The target was an N-acetyltransferase from Herbaspirillum rubrisubalbicans, possibly one domain of the full protein, and the binder was a 114-residue nanobody.

Target sequence: MASLGTLRLRLRLPYTRLMSSSYQVRQISKDDGETLRSIRIAALTDAPYAFGATLEEALAQPLDEFDATAARHATSETSTSFFLNHEMSVVGTVGAFIEAASSGQAYICALWLAPNHRGSNGATMLVDEANRWLFTRGVESVNAWVANSNARAAAFYRKFGFTPTARTQRLPSNPLELETLWVISRPTGKFYS

Starting nanobody: QVQLVESGGGLVQAEGSLRLSCLVSGDISDALFMGWYRQAPGKQREFVARIIRAGITEYADSVRGRFTISKDNSKKTLYLQMGSLQPEDTAVYYCRLLLVKKYWGQGTQVTVSS

Modelled complex:
Amino acid sequence: MASLGTLRLRLRLPYTRLMSSSYQVRQISKDDGETLRSIRIAALTDAPYAFGATLEEALAQPLDEFDATAARHATSETSTSFFLNHEMSVVGTVGAFIEAASSGQAYICALWLAPNHRGSNGATMLVDEANRWLFTRGVESVNAWVANSNARAAAFYRKFGFTPTARTQRLPSNPLELETLWVISRPTGKFYS
Amino acid sequence: QVQLVESGGGLVQAEGSLRLSCLVSGDISDALFMGWYRQAPGKQREFVARIIRAGITEYADSVRGRFTISKDNSKKTLYLQMGSLQPEDTAVYYCRLLLVKKYWGQGTQVTVSS
């Protein structure tokens, strides 16, 4: 349930609206276990059924597991996370990973923005950075599972450039719900560094 | 720059109560969490209580049922109501705020006499 809006207001006069591009994306660091846990709990509180885990499961996970995830994501060549910062606040997140077992398929996951930051280009910035990280590592395409009931996420992914595939599966957190695999291919002629 | 100032510490008899306050110089409405930690002489700093974004509270097992954490966003203040205090609760208590950066207060001493 990544919720998106469009920054459609022309900045009339407020300096802060003119500075709406002050969003920054940063990669997770080894010290971000508390941040990772806190933002996942915020996301699940906002959208309890939009993710593969439940709020109760996230609350039950010890901080040590989030510390371990942050440490791994900070240096791994196959998985990571990004945070969206606005001024002094962390207001969004996305995960990225490359599967080891299958064909080495790449995914983004867990895309979320705080509700009062939907309608900005923050989701675009997060997905841009996650895709760049993955393409730099040689993958040919990036996948995202999108719940069929989540029309807002589908609209975002389509506008970004993803297209739906015929692959579906049941949503782990709610098996009565289907999700569809969406894909975007490496842009032709673009170099990644 | 965000500053955190703890107050309300002091000397109290066992089974007594104290209320700690942490005044924050900046907006706390979008904090990922706010919390209290403590450090007893010769020990490592340990978690006491926190409020996570959306109001969820968590407590260390050693204080559950005796301490209550709360906050008031309009007053930019985090509170810790400590009841049924024991000598083992003697420590310097630190306020912690998680935004993009991690912030610590200076600490306030709580001493519980037997």

The site centered on a target helix bearing Glu34, Thr35, Arg37, Ser38, Ile39, Ile41, Ala42 and Thr45. Nearby lay Leu59, a strand-and-loop segment from Asn85 to Val91, and a loop containing Asn116 and His117. The nanobody's CDR1 and CDR2 started against the helix, while CDR3 reached both target Glu34 and target Met88. Numbering is sequential along each chain rather than following an antibody scheme.

All structures and mutation effects were inferred by computation, and none was measured. Each variant was built on and compared with the baseline, the best design up to that point.

## Variant 1: F33Y/I56L

The binder's Phe33 in CDR1 rested against target Glu34, and its Ile56 in CDR2 against target Leu55. With F33Y/I56L, engagement with the target likely faded, so the starting design stayed the baseline. Tyr33 only grazed target Glu34 and Ser38, and Leu56 shifted to target Leu59. Binder Asp30 gained hydrogen bonds to target Asn116 and His117, apparently without compensating. Either mutation could have been responsible.

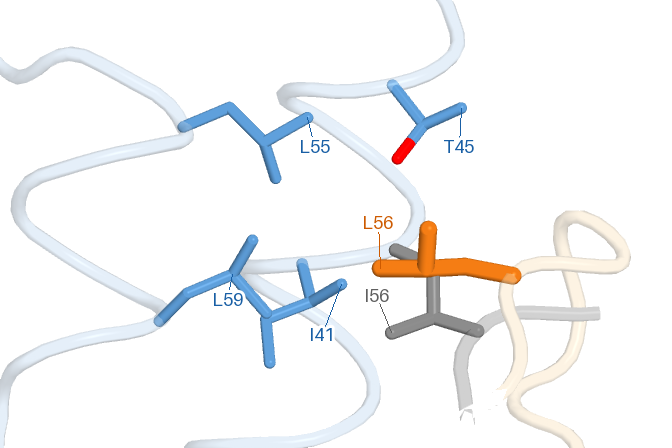
I56L is shown near target Ile41, Thr45, Leu55 and Leu59, with the old side chain gray, the new one orange and target residues blue. Only one of the repeated predictions is pictured each time, with dashes for its possible hydrogen bonds; the text counts only contacts that most of the models share.

## Variant 2: L99F

In CDR3, the binder's Leu99 lay against target Met88. Predicted binding persisted essentially unchanged with L99F, and leucine was kept. Phe99 touched the same methionine, suggesting that either hydrophobic side chain could cover it.

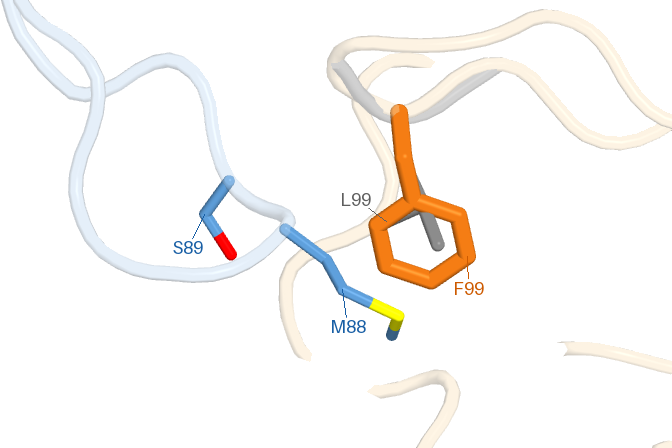
L99F is shown beside target Met88 and Ser89.

## Variant 3: I52F

The binder's Ile52 in CDR2 contacted target Ile41. The predicted outcome of I52F was a gain of affinity, and it became the baseline. Phe52 kept Ile41 and added target Ser38, one helical turn away. The broad ring probably covered more of the helix face than isoleucine could.

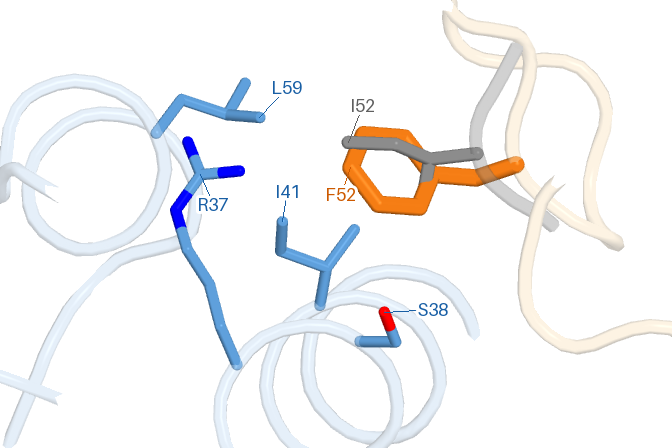
I52F is shown with target Arg37, Ser38, Ile41 and Leu59.

## Variant 4: L32T/R53N

The binder's Leu32 nestled among target Thr35, Ser38 and Val90, while its Arg53 hydrogen-bonded to target Asn116. Modelled engagement fell sharply with L32T/R53N, which was discarded. Thr32 retained only Ser38, and Asn53 had no stable partner, although binder Asp30 gained a backbone hydrogen bond to target Ser89. A small polar residue probably could not replace leucine's bridge between helix and strand, but the two mutations were not separated.

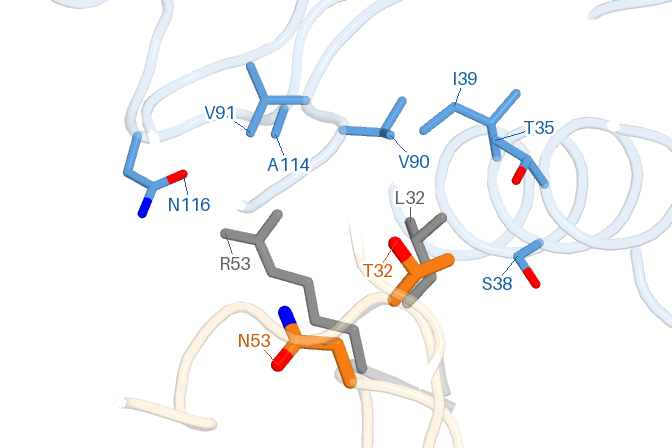
L32T/R53N is shown with target Thr35, Ser38, Val90 and Asn116.

## Variant 5: F52V/R96Y

The binder's Phe52 covered target Ser38 and Ile41, and its Arg96 in CDR3 formed a salt bridge with target Glu34. Expected binding deteriorated greatly with F52V/R96Y, and the baseline stood. No reliable pose emerged, so new contacts could not be read. Shrinking the ring and removing the positive charge were both plausible causes.

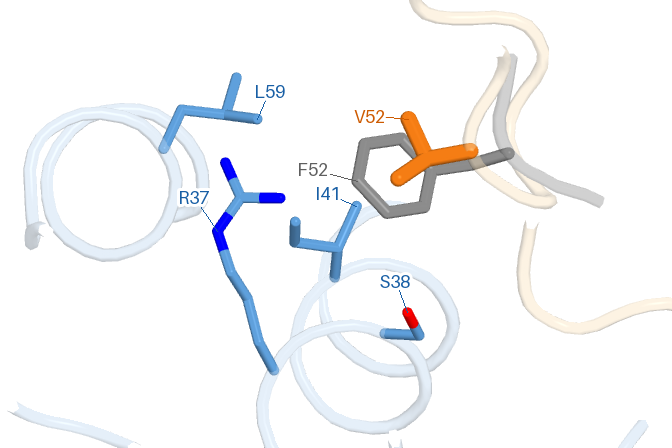
F52V is shown with target Arg37, Ser38, Ile41 and Leu59.

## Variant 6: M34E

The binder's Met34 in CDR1 had no consistent contact with the target. The prediction for M34E was no real change in affinity, and it was not adopted. The new glutamate also stayed out of the interface, which probably explained the indifference. Binder Arg53 picked up a hydrogen bond to the backbone of target Val90, to no evident benefit.

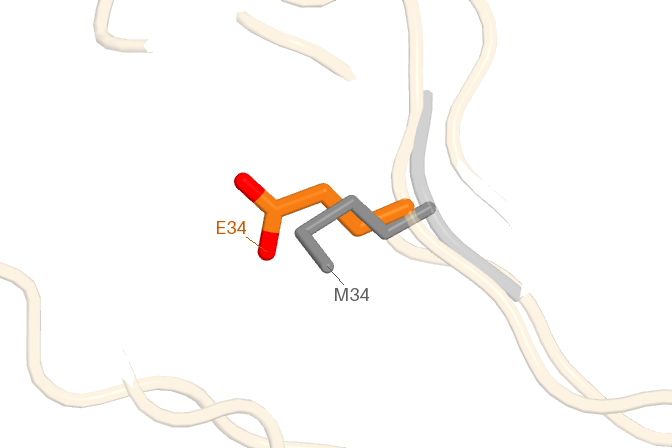
M34E is shown with no target residue close enough to be drawn.

## Variant 7: R53L/A54G

In CDR2, the binder's Arg53 hydrogen-bonded to target Asn116 and its Ala54 touched target Thr45. With R53L/A54G, engagement likely intensified, and both mutations were carried forward. Leu53 settled on target Ala42, while Gly54 barely reached Thr45. In CDR1, Asp30 gained contact with target Val91 and a hydrogen bond to His117, and Leu32 added target Ile39. Leucine may have suited the nonpolar patch, or glycine may have let the loop settle closer.

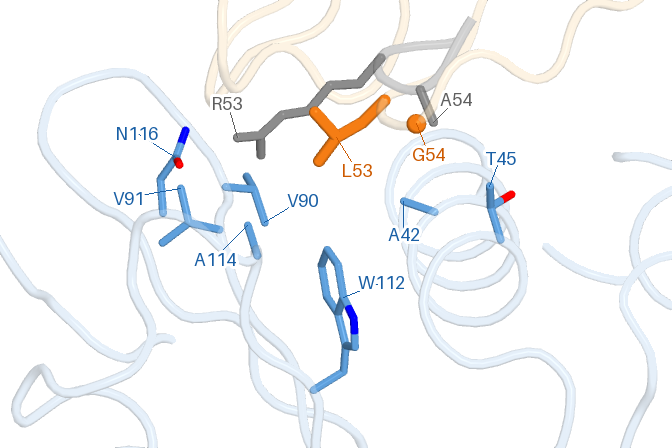
R53L/A54G is shown with target Ala42, Thr45, Val90 and Asn116.

## Variant 8: R50H/L53E

The binder's Arg50 sat near the like charge of target Arg37, and its Leu53 lay on target Ala42. Predicted binding deteriorated severely with R50H/L53E, and neither mutation was kept. The complex could not be modelled with confidence. Placing a carboxylate on a nonpolar patch may have outweighed any relief of repulsion, though losing Arg50 could itself have been costly.

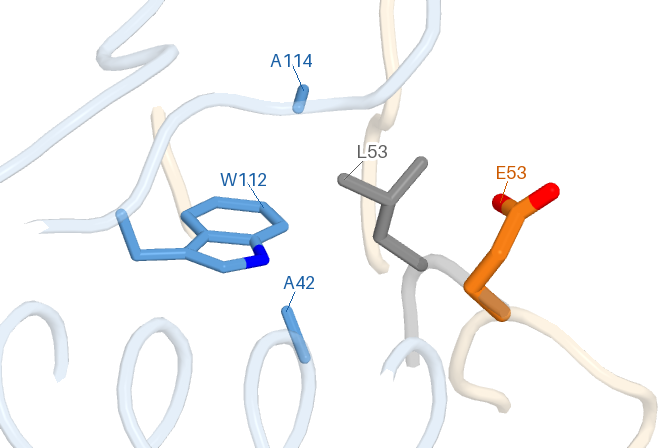
L53E is shown with target Ala42, Trp112 and Ala114.

## Variant 9: L32I

The binder's Leu32 now touched target Thr35, Ser38, Ile39 and Val90. L32I brought a large predicted loss of affinity, so leucine stayed. Ile32 touched the same four residues. Elsewhere, binder Leu98 gained target Thr35, and binder Lys102 lost a salt bridge with target Glu34. These contacts did not readily explain so large a drop, but branching nearer the backbone may have spoiled a close fit.

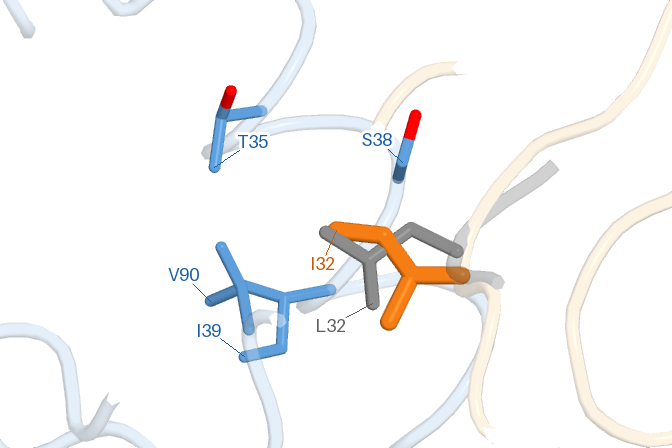
L32I is shown among target Thr35, Ser38, Ile39 and Val90.

## Variant 10: F52W

The binder's Phe52 spanned target Ser38 and Ile41. With F52W, engagement likely faded markedly, and the baseline was retained. Trp52 additionally reached target Arg37 and Leu59, but binder Glu58 lost its salt bridge with Arg37 and binder Ile56 lost Leu59. Binder Tyr103 also left target Met88. The larger ring seemed to win its contacts by displacing its neighbors.

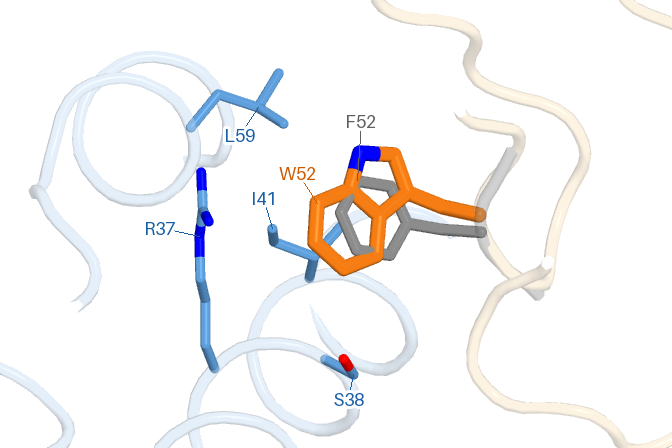
F52W is shown with target Arg37, Ser38, Ile41 and Leu59.

## Variant 11: D30T/F33Y

The binder's Asp30 touched target Val91 and hydrogen-bonded to His117, while its Phe33 lay against target Glu34. Modelled binding held about level with D30T/F33Y, which was not taken forward. Thr30 hydrogen-bonded to target Ser89 instead, and Tyr33 added a hydrogen bond to Glu34 while keeping its packing. Gains and losses may have cancelled.

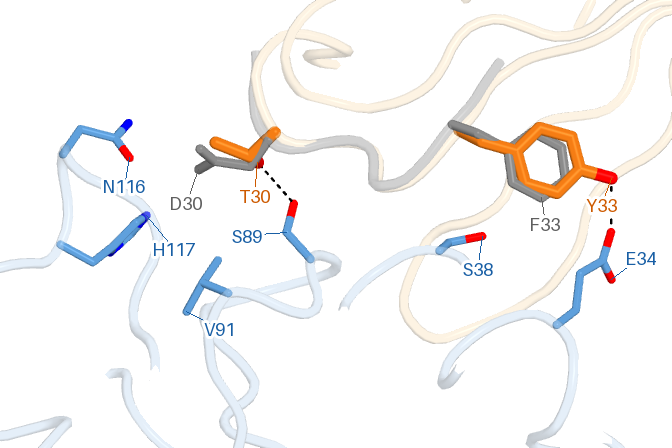
D30T/F33Y is shown with target Glu34, Ser89, Val91 and His117.

## Variant 12: I56A/V100I

The binder's Ile56 contacted target Thr45, Leu55 and Leu59. Its Val100 in CDR3 lay against target Asn85, Met88 and Ser89, with a backbone-to-backbone hydrogen bond to Met88. Affinity was predicted to rise with I56A/V100I, which became the baseline. Ala56 merely brushed target Ile41 and Thr45, Ile100 preserved all of valine's contacts, and binder Tyr103 lost Met88. Isoleucine may have filled its space better, or alanine may have eased crowding, but the contacts did not settle which.

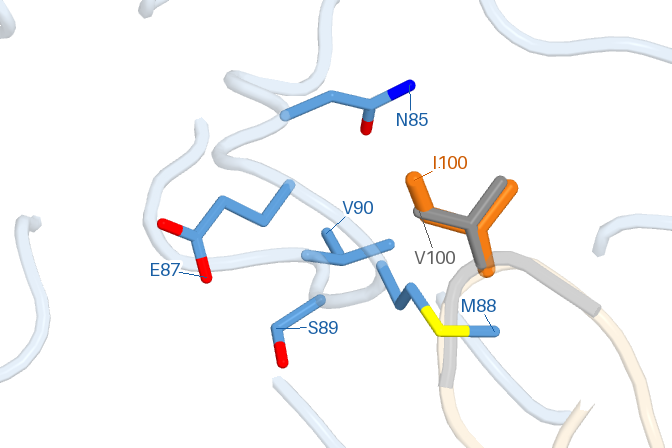
V100I is shown with target Asn85, Met88 and Ser89.

## Variant 13: S29T

The binder's Ser29 in CDR1 only skimmed target Asn116. With S29T, engagement likely remained steady, and serine was kept. Thr29 was equally peripheral, so its extra methyl group probably had little to touch.

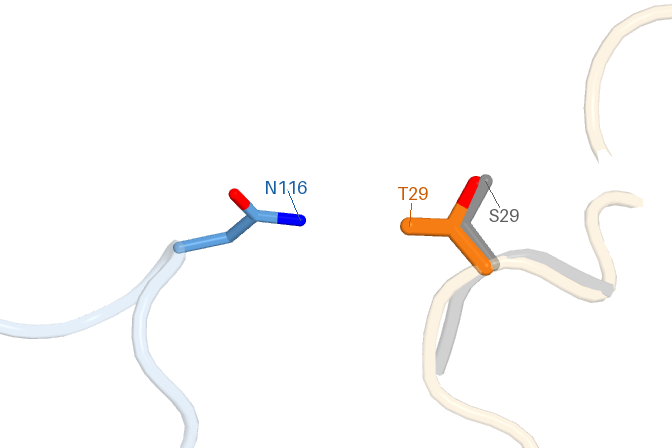
S29T is shown near target Asn116.

## Variant 14: D30N/F33A

The binder's Asp30 met target Val91 and His117, and its Phe33 rested on target Glu34. Predicted binding improved with D30N/F33A, and both mutations entered the baseline. Asn30 kept the Val91 packing and His117 hydrogen bond, while Ala33 only grazed target Ser38. Binder Glu58 lost a contact with target Leu59. The ring at 33 appeared dispensable, and a neutral amide may have been easier to bury against valine, though neither mutation was tested alone.

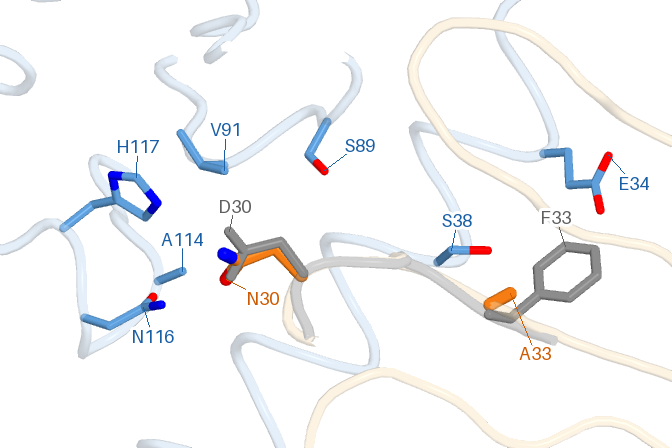
D30N/F33A is shown with target Glu34, Ser38, Val91 and His117.

## Variant 15: E58Y/L98Y

The binder's Glu58 formed a salt bridge with target Arg37, and its Leu98 lay against target Glu34. The computed result for E58Y/L98Y was a steep loss of affinity, leaving the baseline in place. No dependable binding geometry was found. Tyrosine could not supply the negative charge at 58, and it may have been too bulky at 98.

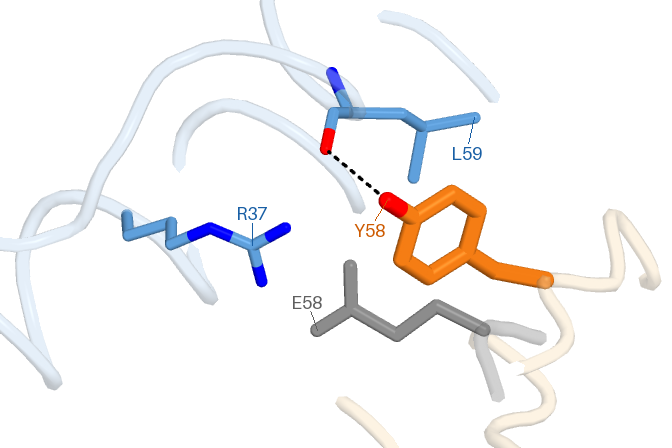
E58Y is shown with target Arg37 and Leu59.

## Variant 16: N30K/E58W

The binder's Asn30 engaged target Val91 and His117, and its Glu58 paired with target Arg37. With N30K/E58W, engagement likely weakened, and the variant was dropped. Lys30 made only glancing contacts around target His86, Glu87, Ser89, Val90, Asn116 and His117. Trp58 lay on target Leu59 and Ala60. That packing probably did not repay the lost hydrogen bond and salt bridge.

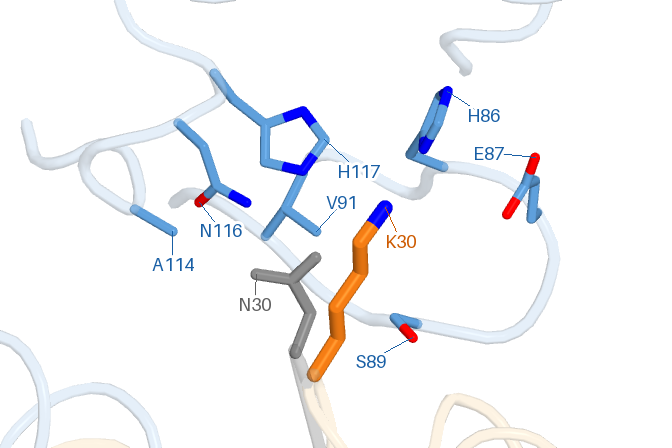
N30K is shown with target Glu87, Ser89, Val91 and His117.

## Variant 17: N30K/L32F

The binder's Asn30 hydrogen-bonded to target His117 beside Val91, and its Leu32 sat among target Thr35, Ser38, Ile39 and Val90. Expected binding deteriorated sharply with N30K/L32F, so the baseline held. Lys30 contacted only target Ser89. Phe32 lost Thr35 and extended to target Ala42 and Trp112. The ring may have been too large for leucine's niche, although lysine could have shared the blame.

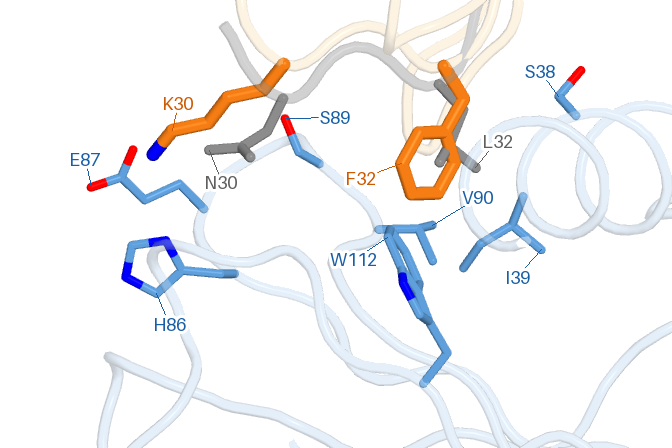
N30K/L32F is shown with target Ser38, Ile39, Ser89, Val90 and Trp112.

## Variant 18: G54D/L99Y

The binder's Gly54 lay just within reach of target Thr45, and its Leu99 covered target Met88. A large loss of affinity was predicted for G54D/L99Y, and it was set aside. The pose was too uncertain to interpret. Since phenylalanine had been tolerated at 99, ring size alone seemed an unlikely cause. Tyrosine's hydroxyl, or a charged side chain replacing flexible glycine, was more plausible.

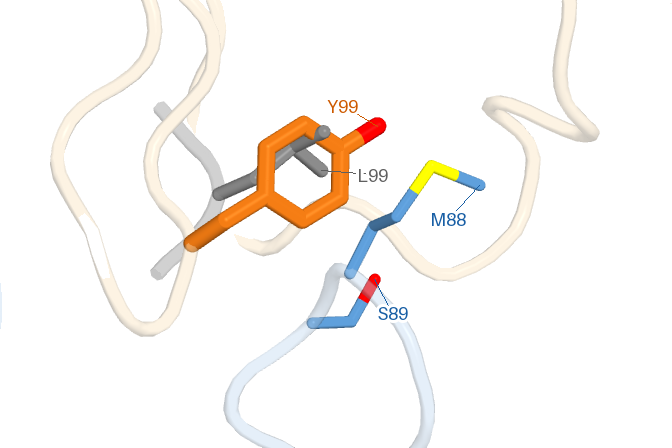
L99Y is shown beside target Met88 and Ser89.

## The resulting design

The best design was variant 14, which carried D30N/F33A/I52F/R53L/A54G/I56A/V100I. Its interface was modelled with confidence, and it was predicted to bind far better than the starting nanobody.

Final sequence: QVQLVESGGGLVQAEGSLRLSCLVSGDISNALAMGWYRQAPGKQREFVARIFLGGATEYADSVRGRFTISKDNSKKTLYLQMGSLQPEDTAVYYCRLLLIKKYWGQGTQVTVSS

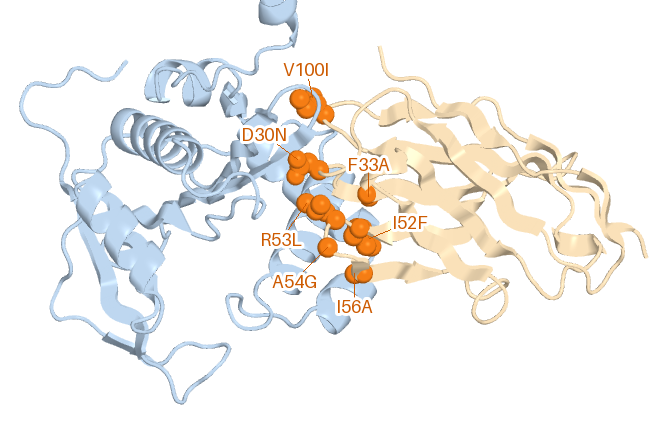
The whole final complex is shown with the target pale blue, the binder pale orange and side chains that differ from the start as orange spheres.

## What this target wants

The predictions favored closely fitted hydrophobic side chains along the target helix. The clearest cases were binder Leu32, between target Thr35, Ser38, Ile39 and Val90, and binder Phe52, over target Ser38 and Ile41. Binder Leu53 on target Ala42 fitted the same pattern. Around target Met88, the favored design used Val2, Leu99, Ile100 and Tyr103, with a backbone hydrogen bond from position 100.

Its polar anchors were binder Arg96 with target Glu34, binder Glu58 with target Arg37, and binder Asn30 with target His117. Small residues at binder positions 33, 54 and 56 accompanied predicted gains, though always alongside another mutation. Single changes at 29 and 34 made little difference.

The predictions argued most directly against isoleucine at 32 and tryptophan at 52. Paired mutations also cautioned against other replacements for Leu32, removing either salt bridge, lysine at 30, and acidic residues at 53 or 54. Touching more target residues was no guarantee of better predicted binding, especially when existing contacts were displaced.